# Reading an interface swap by swap: a minibinder for a FimD/PapC domain

The target, a FimD/PapC C-terminal domain-containing protein from Escherichia albertii: MLITSSYAGEVLPFGADVFDEDNVHVGTVTQGSVIYARVRNPQGILSVKWGDSAGTSCKVRYILMPGMENSDKQMIPQQFKTVCAI

The starting design, an 89-residue minibinder: SNMMAIMQLVMLPIQFLQNMEAKDPRRRRRILRKFQRMLRKIERGEISRREAERELRELMAEFIEMLREDKKYRKYAKMFEKNFESVMQ

A model of the two together, with the target as the first chain:
């Protein structure tokens, strides 16, 4: 599945890596502070990382929308807005 | 829990409510507006963390109850409840 997510209270670094709860690389931060990720679970937590130091990662929570789950709508990226919490 | 995690718990219901097919559109709209108002208070710094936690607990319960009453959305009530508890304890 494909999630387009935007805006965590601060602008996320372009090109930051996105990992799921199993530390699998599932996406990246694109232009405009948008998280572009393919997730396997209907809900979860994504870790956004742009370094190895304290303060170079944050987390977002997601819940996939029900109306987009019919077979035709699963080909369209779901979009929602959230903040990335340290 | 920090205020940013509280914002996440507010913003997820907003997106969900905007896109759901509600059995009761007036109830959906009322709950949506309450979440949106809370988000504005947080963004403007007009509410303390403890006040936000208390208000969110009440509003989330109202939202979850609405989801439980609709067979199509009942599984999402459990998801939002779990998410809320993981932040608020």
């Amino acid at each position: 599945m494909l999630i387009t997510s935007s805006y965590a209270g601060e602008v996320l670094p372009f090109g930051a890596d996105v990992f799921d709860e199993d530390n699998v690389h599932v996406g990246t931060v694109t232009q405009g502070s948008v998280i572009y990720a393919r997730v396997r679970n209907p809900q979860g937590i994504l870790s956004v990382k742009w370094g190895d130091s304290a303060g170079t990662s944050c987390k977002v929570r997601y819940i996939l929308m029900p109306g987009m789950e019919n077979s035709d709508k699963q080909m369209i990226p779901q979009q929602f807005k959230t903040v990335c919490a340290i | 829990s920090n205020m940013m995690a509280i914002m996440q718990l507010v913003m997820l219901p907003i997106q969900f409510l905007q896109n759901m097919e509600a059995k009761d559109p007036r109830r959906r709209r009322r709950i949506l507006r309450k979440f949106q108002r809370m988000l504005r208070k947080i963004e403007r710094g007009e509410i303390s963390r403890r006040e936000a936690e208390r208000e969110l607990r009440e509003l989330m319960a109202e939202f979850i109850e609405m989801l439980r009453e609709d067979k199509k959305y009942r599984k999402y009530a459990k998801m939002f409840e779990k998410n809320f508890e993981s932040v608020m304890q």

The binder's first and fourth helices lie against target strands carrying Q43, K59 to I63 and F80 to V83, and reach loop residues including M65, P66 and A85. All structures and outcomes here come from computer prediction, with nothing measured in a lab.

## 1. Q8I and S86E

This mutant is predicted to diminish binding sharply. Binder Q8, on helix 1, hydrogen-bonds to target R61 and the backbone of K59 and V83, while binder S86, on helix 4, also bonds to R61. Isoleucine's side chain cannot hydrogen-bond, and glutamate is longer than serine. The model cannot place the mutant reliably, and either swap could be responsible.

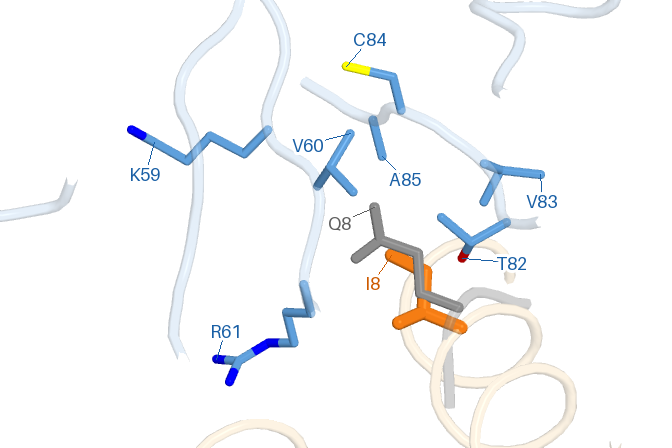
Q8I near target K59, R61 and V83, with the old side chain gray, the new one orange and target residues blue. In every panel, a dashed line is a polar contact in that particular model; the discussion ignores those that don't recur across predictions.

## 2. Y76W and F80V

The pair is less likely to bind, by the model. On helix 4, W76 trades tyrosine's hydrogen bond to target E69 for one to the L64 backbone. The small V80 only grazes target I63, which phenylalanine covered. Binder M79 also loses I63, and binder Q8 and S86 lose their bonds to target R61, suggesting a wider loosening.

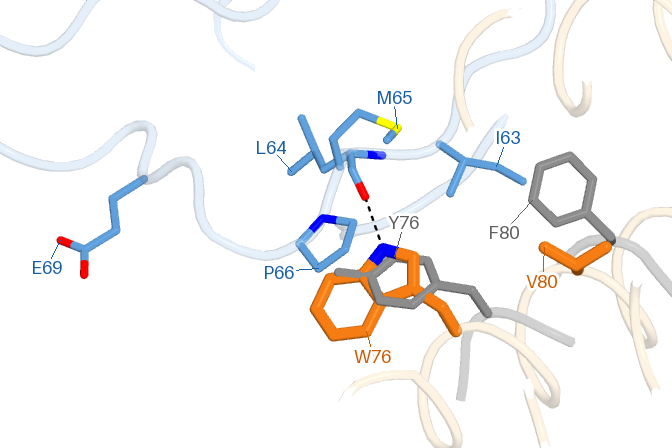
Y76W and F80V beside target I63 to P66 and E69.

## 3. Q8R

Alone, Q8R is predicted to diminish binding greatly, and no dependable complex emerges. Arginine can donate hydrogen bonds, but it is longer than glutamine and brings positive charge toward target R61. Either feature could spoil the fit.

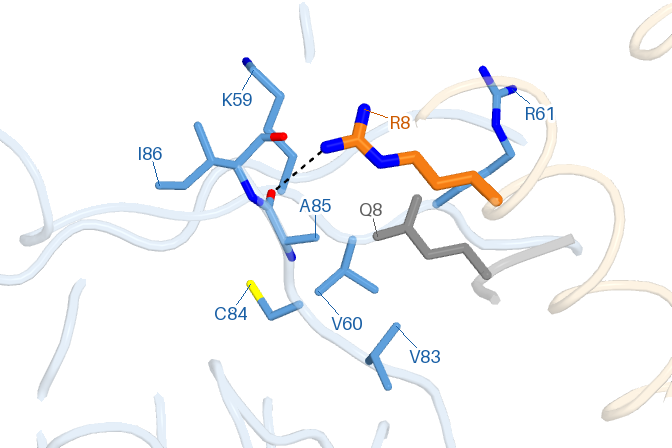
Q8R near target K59, R61 and V83.

## 4. M11Q and F16V

By the model, this mutant is far less likely to bind. On helix 1, M11 rests against target K81 and T82, and F16 against M65 and P66. Both swaps remove nonpolar surface, which may explain why the binder finds no settled position.

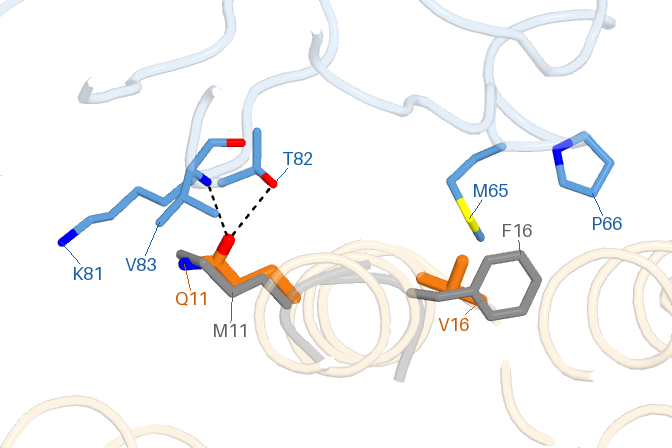
M11Q and F16V with target M65, P66, K81 and T82.

## 5. Q8L and M79Q

Predicted binding falls steeply, leaving the docking uncertain. Leucine lacks the amide that links binder Q8 to the target backbone. Meanwhile, glutamine puts a polar group where binder M79, on helix 4, meets target P42, Q43 and I63. Both changes could hurt.

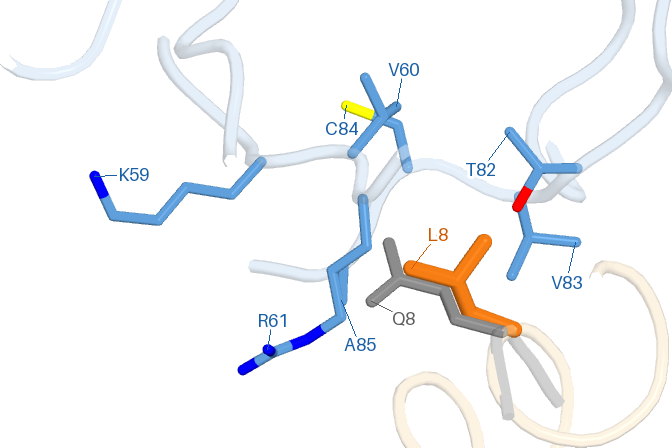
Q8L laid onto the earlier design's pose, near target K59, R61 and V83.

## 6. M7W and Y73D

Together these swaps make binding much less likely, by the model, which offers no trustworthy arrangement. Binder M7, on helix 1, touches target V83, where tryptophan may be too bulky. In a binder loop, aspartate replaces the Y73 ring lying against target P66 with a small charged group.

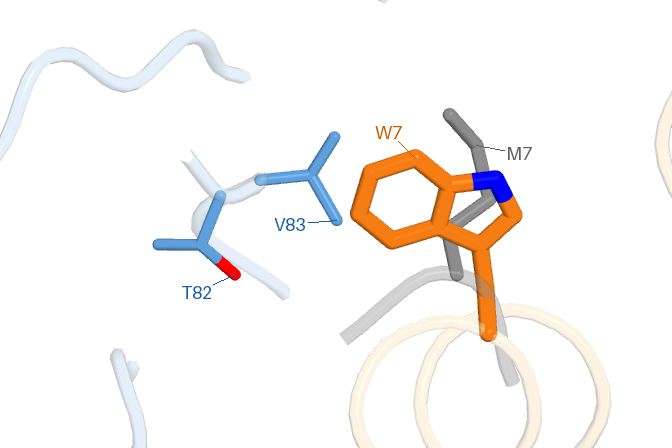
M7W beside target T82 and V83.

## 7. Q15M and F80K

A large drop in binding is predicted, with no reliable placement. Binder Q15, on helix 1, lies against target F80 and K81, and methionine removes its polar tip. The binder's own F80 becomes a charged lysine, plausibly a poor partner for nonpolar target I63.

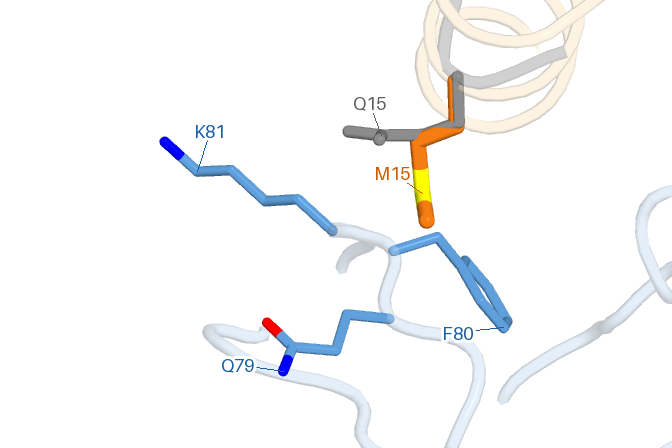
Q15M laid onto the earlier design's pose, beside target Q79, F80 and K81.

## 8. F80M and N83W

This mutant is much less likely to bind, by the model, and its position is unresolved. Methionine removes the ring against target I63. One turn along helix 4, tryptophan replaces the small amide that bonds to target R61. Lost contacts or crowding could be the cause.

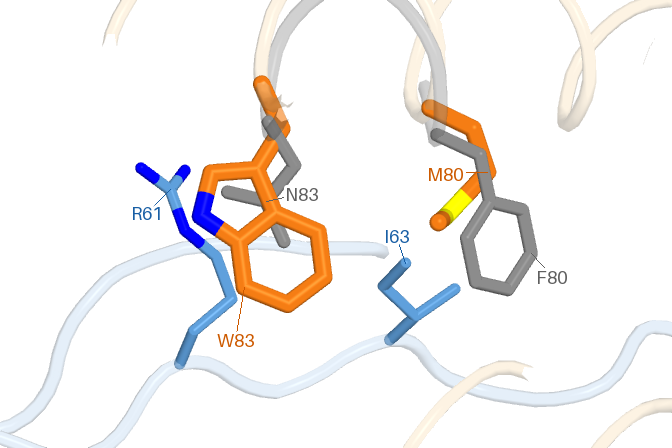
F80M and N83W beside target R61 and I63.

## 9. N2Q and F80Y

Predicted binding is essentially unchanged. Binder Y80 sits against target I63 as phenylalanine did, so a hydroxyl seems tolerated. At the binder's N-terminus, Q2 loses a faint contact with target I86, while S1 gains a backbone hydrogen bond to it. The starting design remains the best design so far.

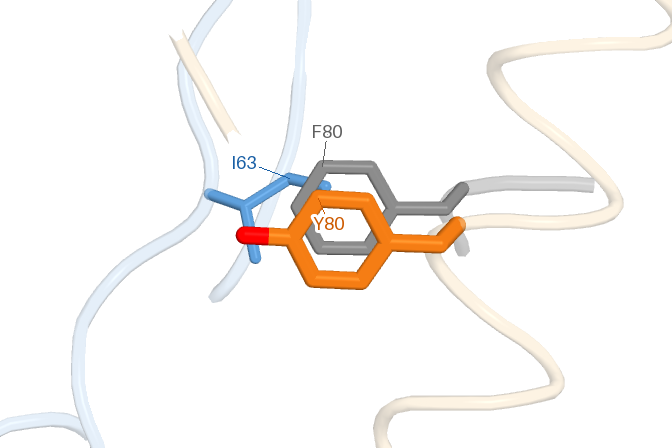
F80Y beside target I63.

## 10. Q8N and F80M

These swaps are predicted to diminish binding severely, with no convincing complex. Asparagine keeps the amide of binder Q8 but is one carbon shorter, perhaps too short to reach the target backbone. F80M again removes the ring at target I63, so the effects cannot be separated.

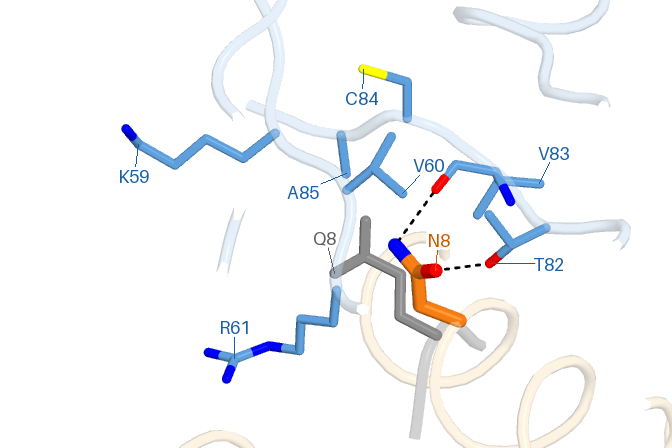
Q8N near target K59, R61 and V83.

## 11. F16W

This swap is predicted to boost binding greatly. Binder F16 touches target M65 and P66; tryptophan keeps both, extends to I63 and L64, and hydrogen-bonds to the I63 backbone. Its larger ring and NH donor seem well suited to a nonpolar patch with an accessible backbone carbonyl. Binder N83 also gains contact with target I63. This is now the best design so far.

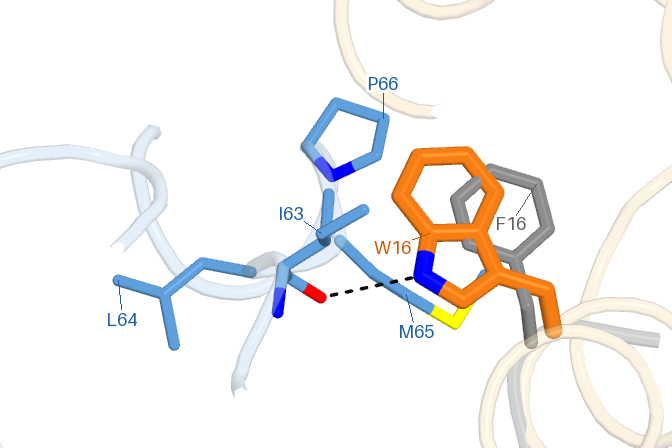
F16W against target I63, L64, M65 and P66.

## 12. P13T and W16Q

Compared with the W16 design, this mutant is less likely to bind, by the model. Binder position 13, on helix 1, makes no lasting target contact either way. Q16 retains only target M65 and loses the backbone bond. Despite small contact gains elsewhere, the missing ring is the likelier cause.

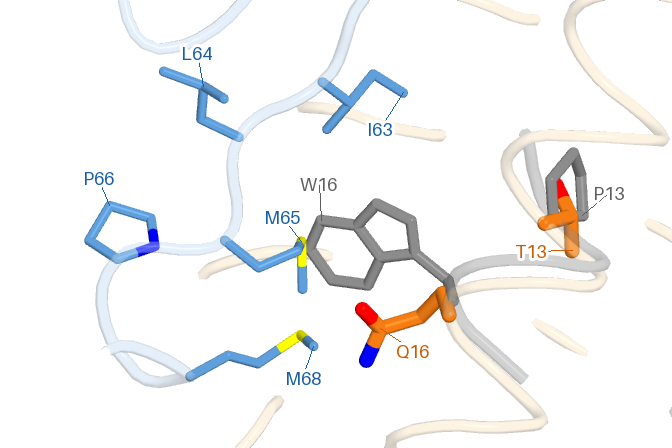
W16Q and P13T, with target I63 to P66 and M68.

## 13. S1I

S1I is predicted to diminish binding. The binder's terminal serine only brushes target I86, and isoleucine makes no persistent contact. Binder Q8 and S86 lose their bonds to target R61, though the local contacts do not explain why.

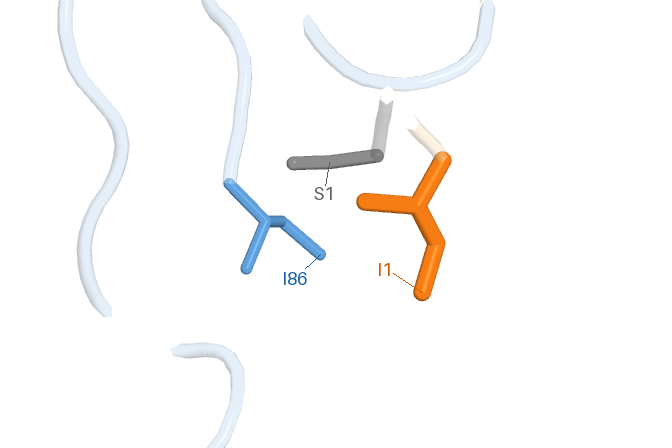
S1I near target I86.

## 14. Y73W

The mutant is about as likely to bind as the best design so far, by the model. Binder W73 keeps target P66 and adds M65, and binder M4 gains target V83. The loop apparently accommodates a larger ring without benefit, so Y73 stays.

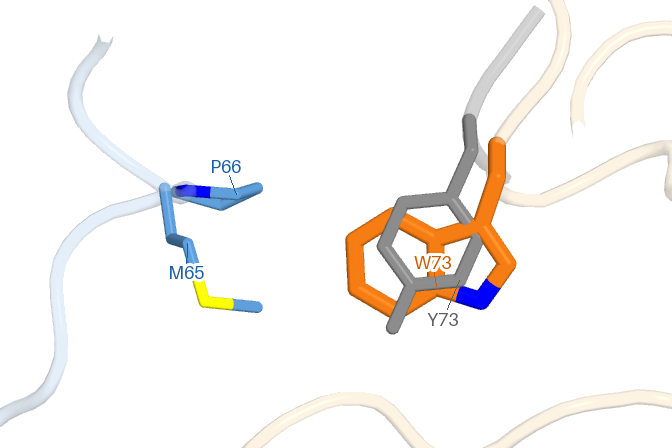
Y73W beside target M65 and P66.

## 15. L12Y and M20Q

Predicted binding drops heavily, and the model cannot settle on a complex. Binder L12, on helix 1, nestles among target R61, Y62, I63 and F80, where tyrosine may not fit. Binder M20, in a loop, only skims target M65, so L12Y is the stronger suspect, though it is not tested alone.

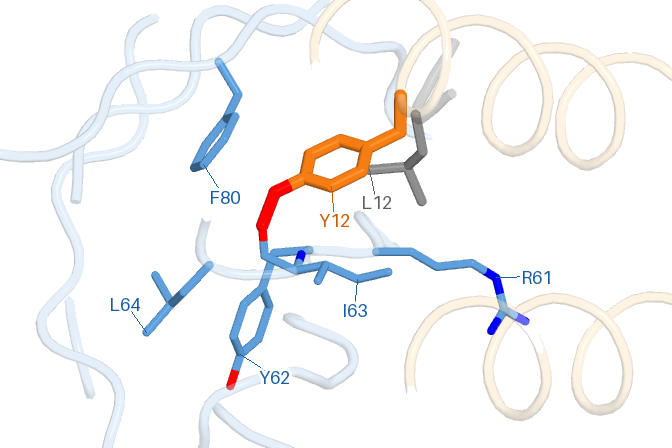
L12Y among target R61 to L64 and F80.

## 16. F80Y and N83Q

This pair is predicted to boost binding. Binder Y80 preserves the contact with target I63. Binder Q83 keeps asparagine's contacts with target R61 and I63 and adds hydrogen bonds to Q43 and the backbone of G44 and Y62. Glutamine's extra reach probably matters most, since F80Y appeared in the neutral mutant 9, but N83Q is not isolated. Both swaps join W16 in the best design so far.

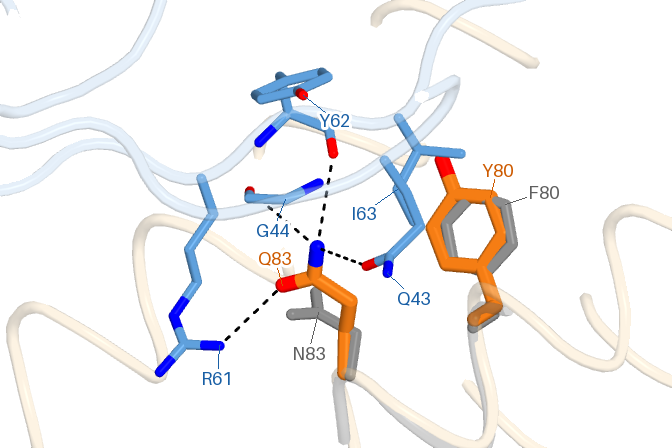
N83Q and F80Y with target Q43, G44, R61, Y62 and I63.

## 17. M4A and A5Q

With these swaps, the design is more likely to bind, by the model. At the start of helix 1, A4 still touches target A85 despite its smaller size. Q5 grazes target R61, as alanine did, and now A85 too. These modest changes do not explain the gain. Both swaps are kept.

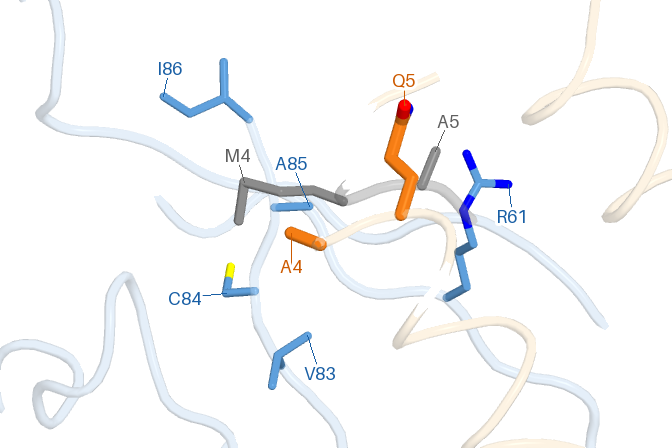
M4A and A5Q near target R61, V83 and A85.

The best design overall carries M4A, A5Q, F16W, F80Y and N83Q, and is predicted to bind far better than the start, with a confidently modelled interface.

Its sequence: SNMAQIMQLVMLPIQWLQNMEAKDPRRRRRILRKFQRMLRKIERGEISRREAERELRELMAEFIEMLREDKKYRKYAKMYEKQFESVMQ

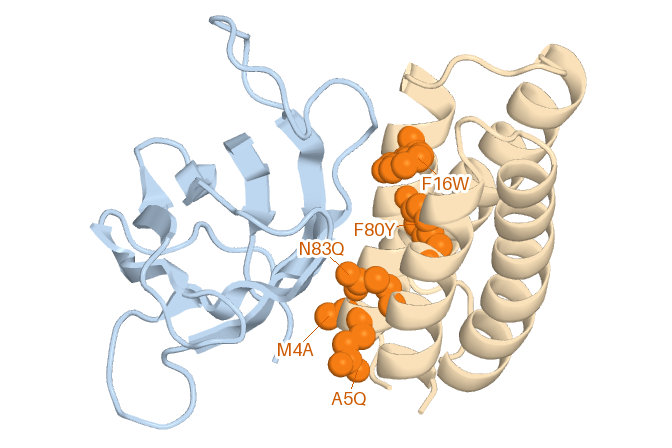
The final complex, with the target pale blue, the binder pale orange and side chains that differ from the start as orange spheres.

The predictions favor a binder that pairs nonpolar contact with hydrogen bonds to the target's backbone. Glutamine at binder position 8 reaches target K59, R61 and V83, and glutamine at binder position 83 reaches target Q43, G44, R61 and Y62. Tryptophan at binder position 16, the clearest single gain, covers target I63 to P66 while bonding to the backbone.

Around these anchors, the favored binder keeps leucine at 12, methionines at 7, 11 and 79, and aromatic rings at 73 and 80. The predictions argue against replacing Q8, shrinking residue 16, adding bulk at 12 or 83 in the form of a ring, or putting charge against target I63 or P66, though most of these cautions rest on paired swaps.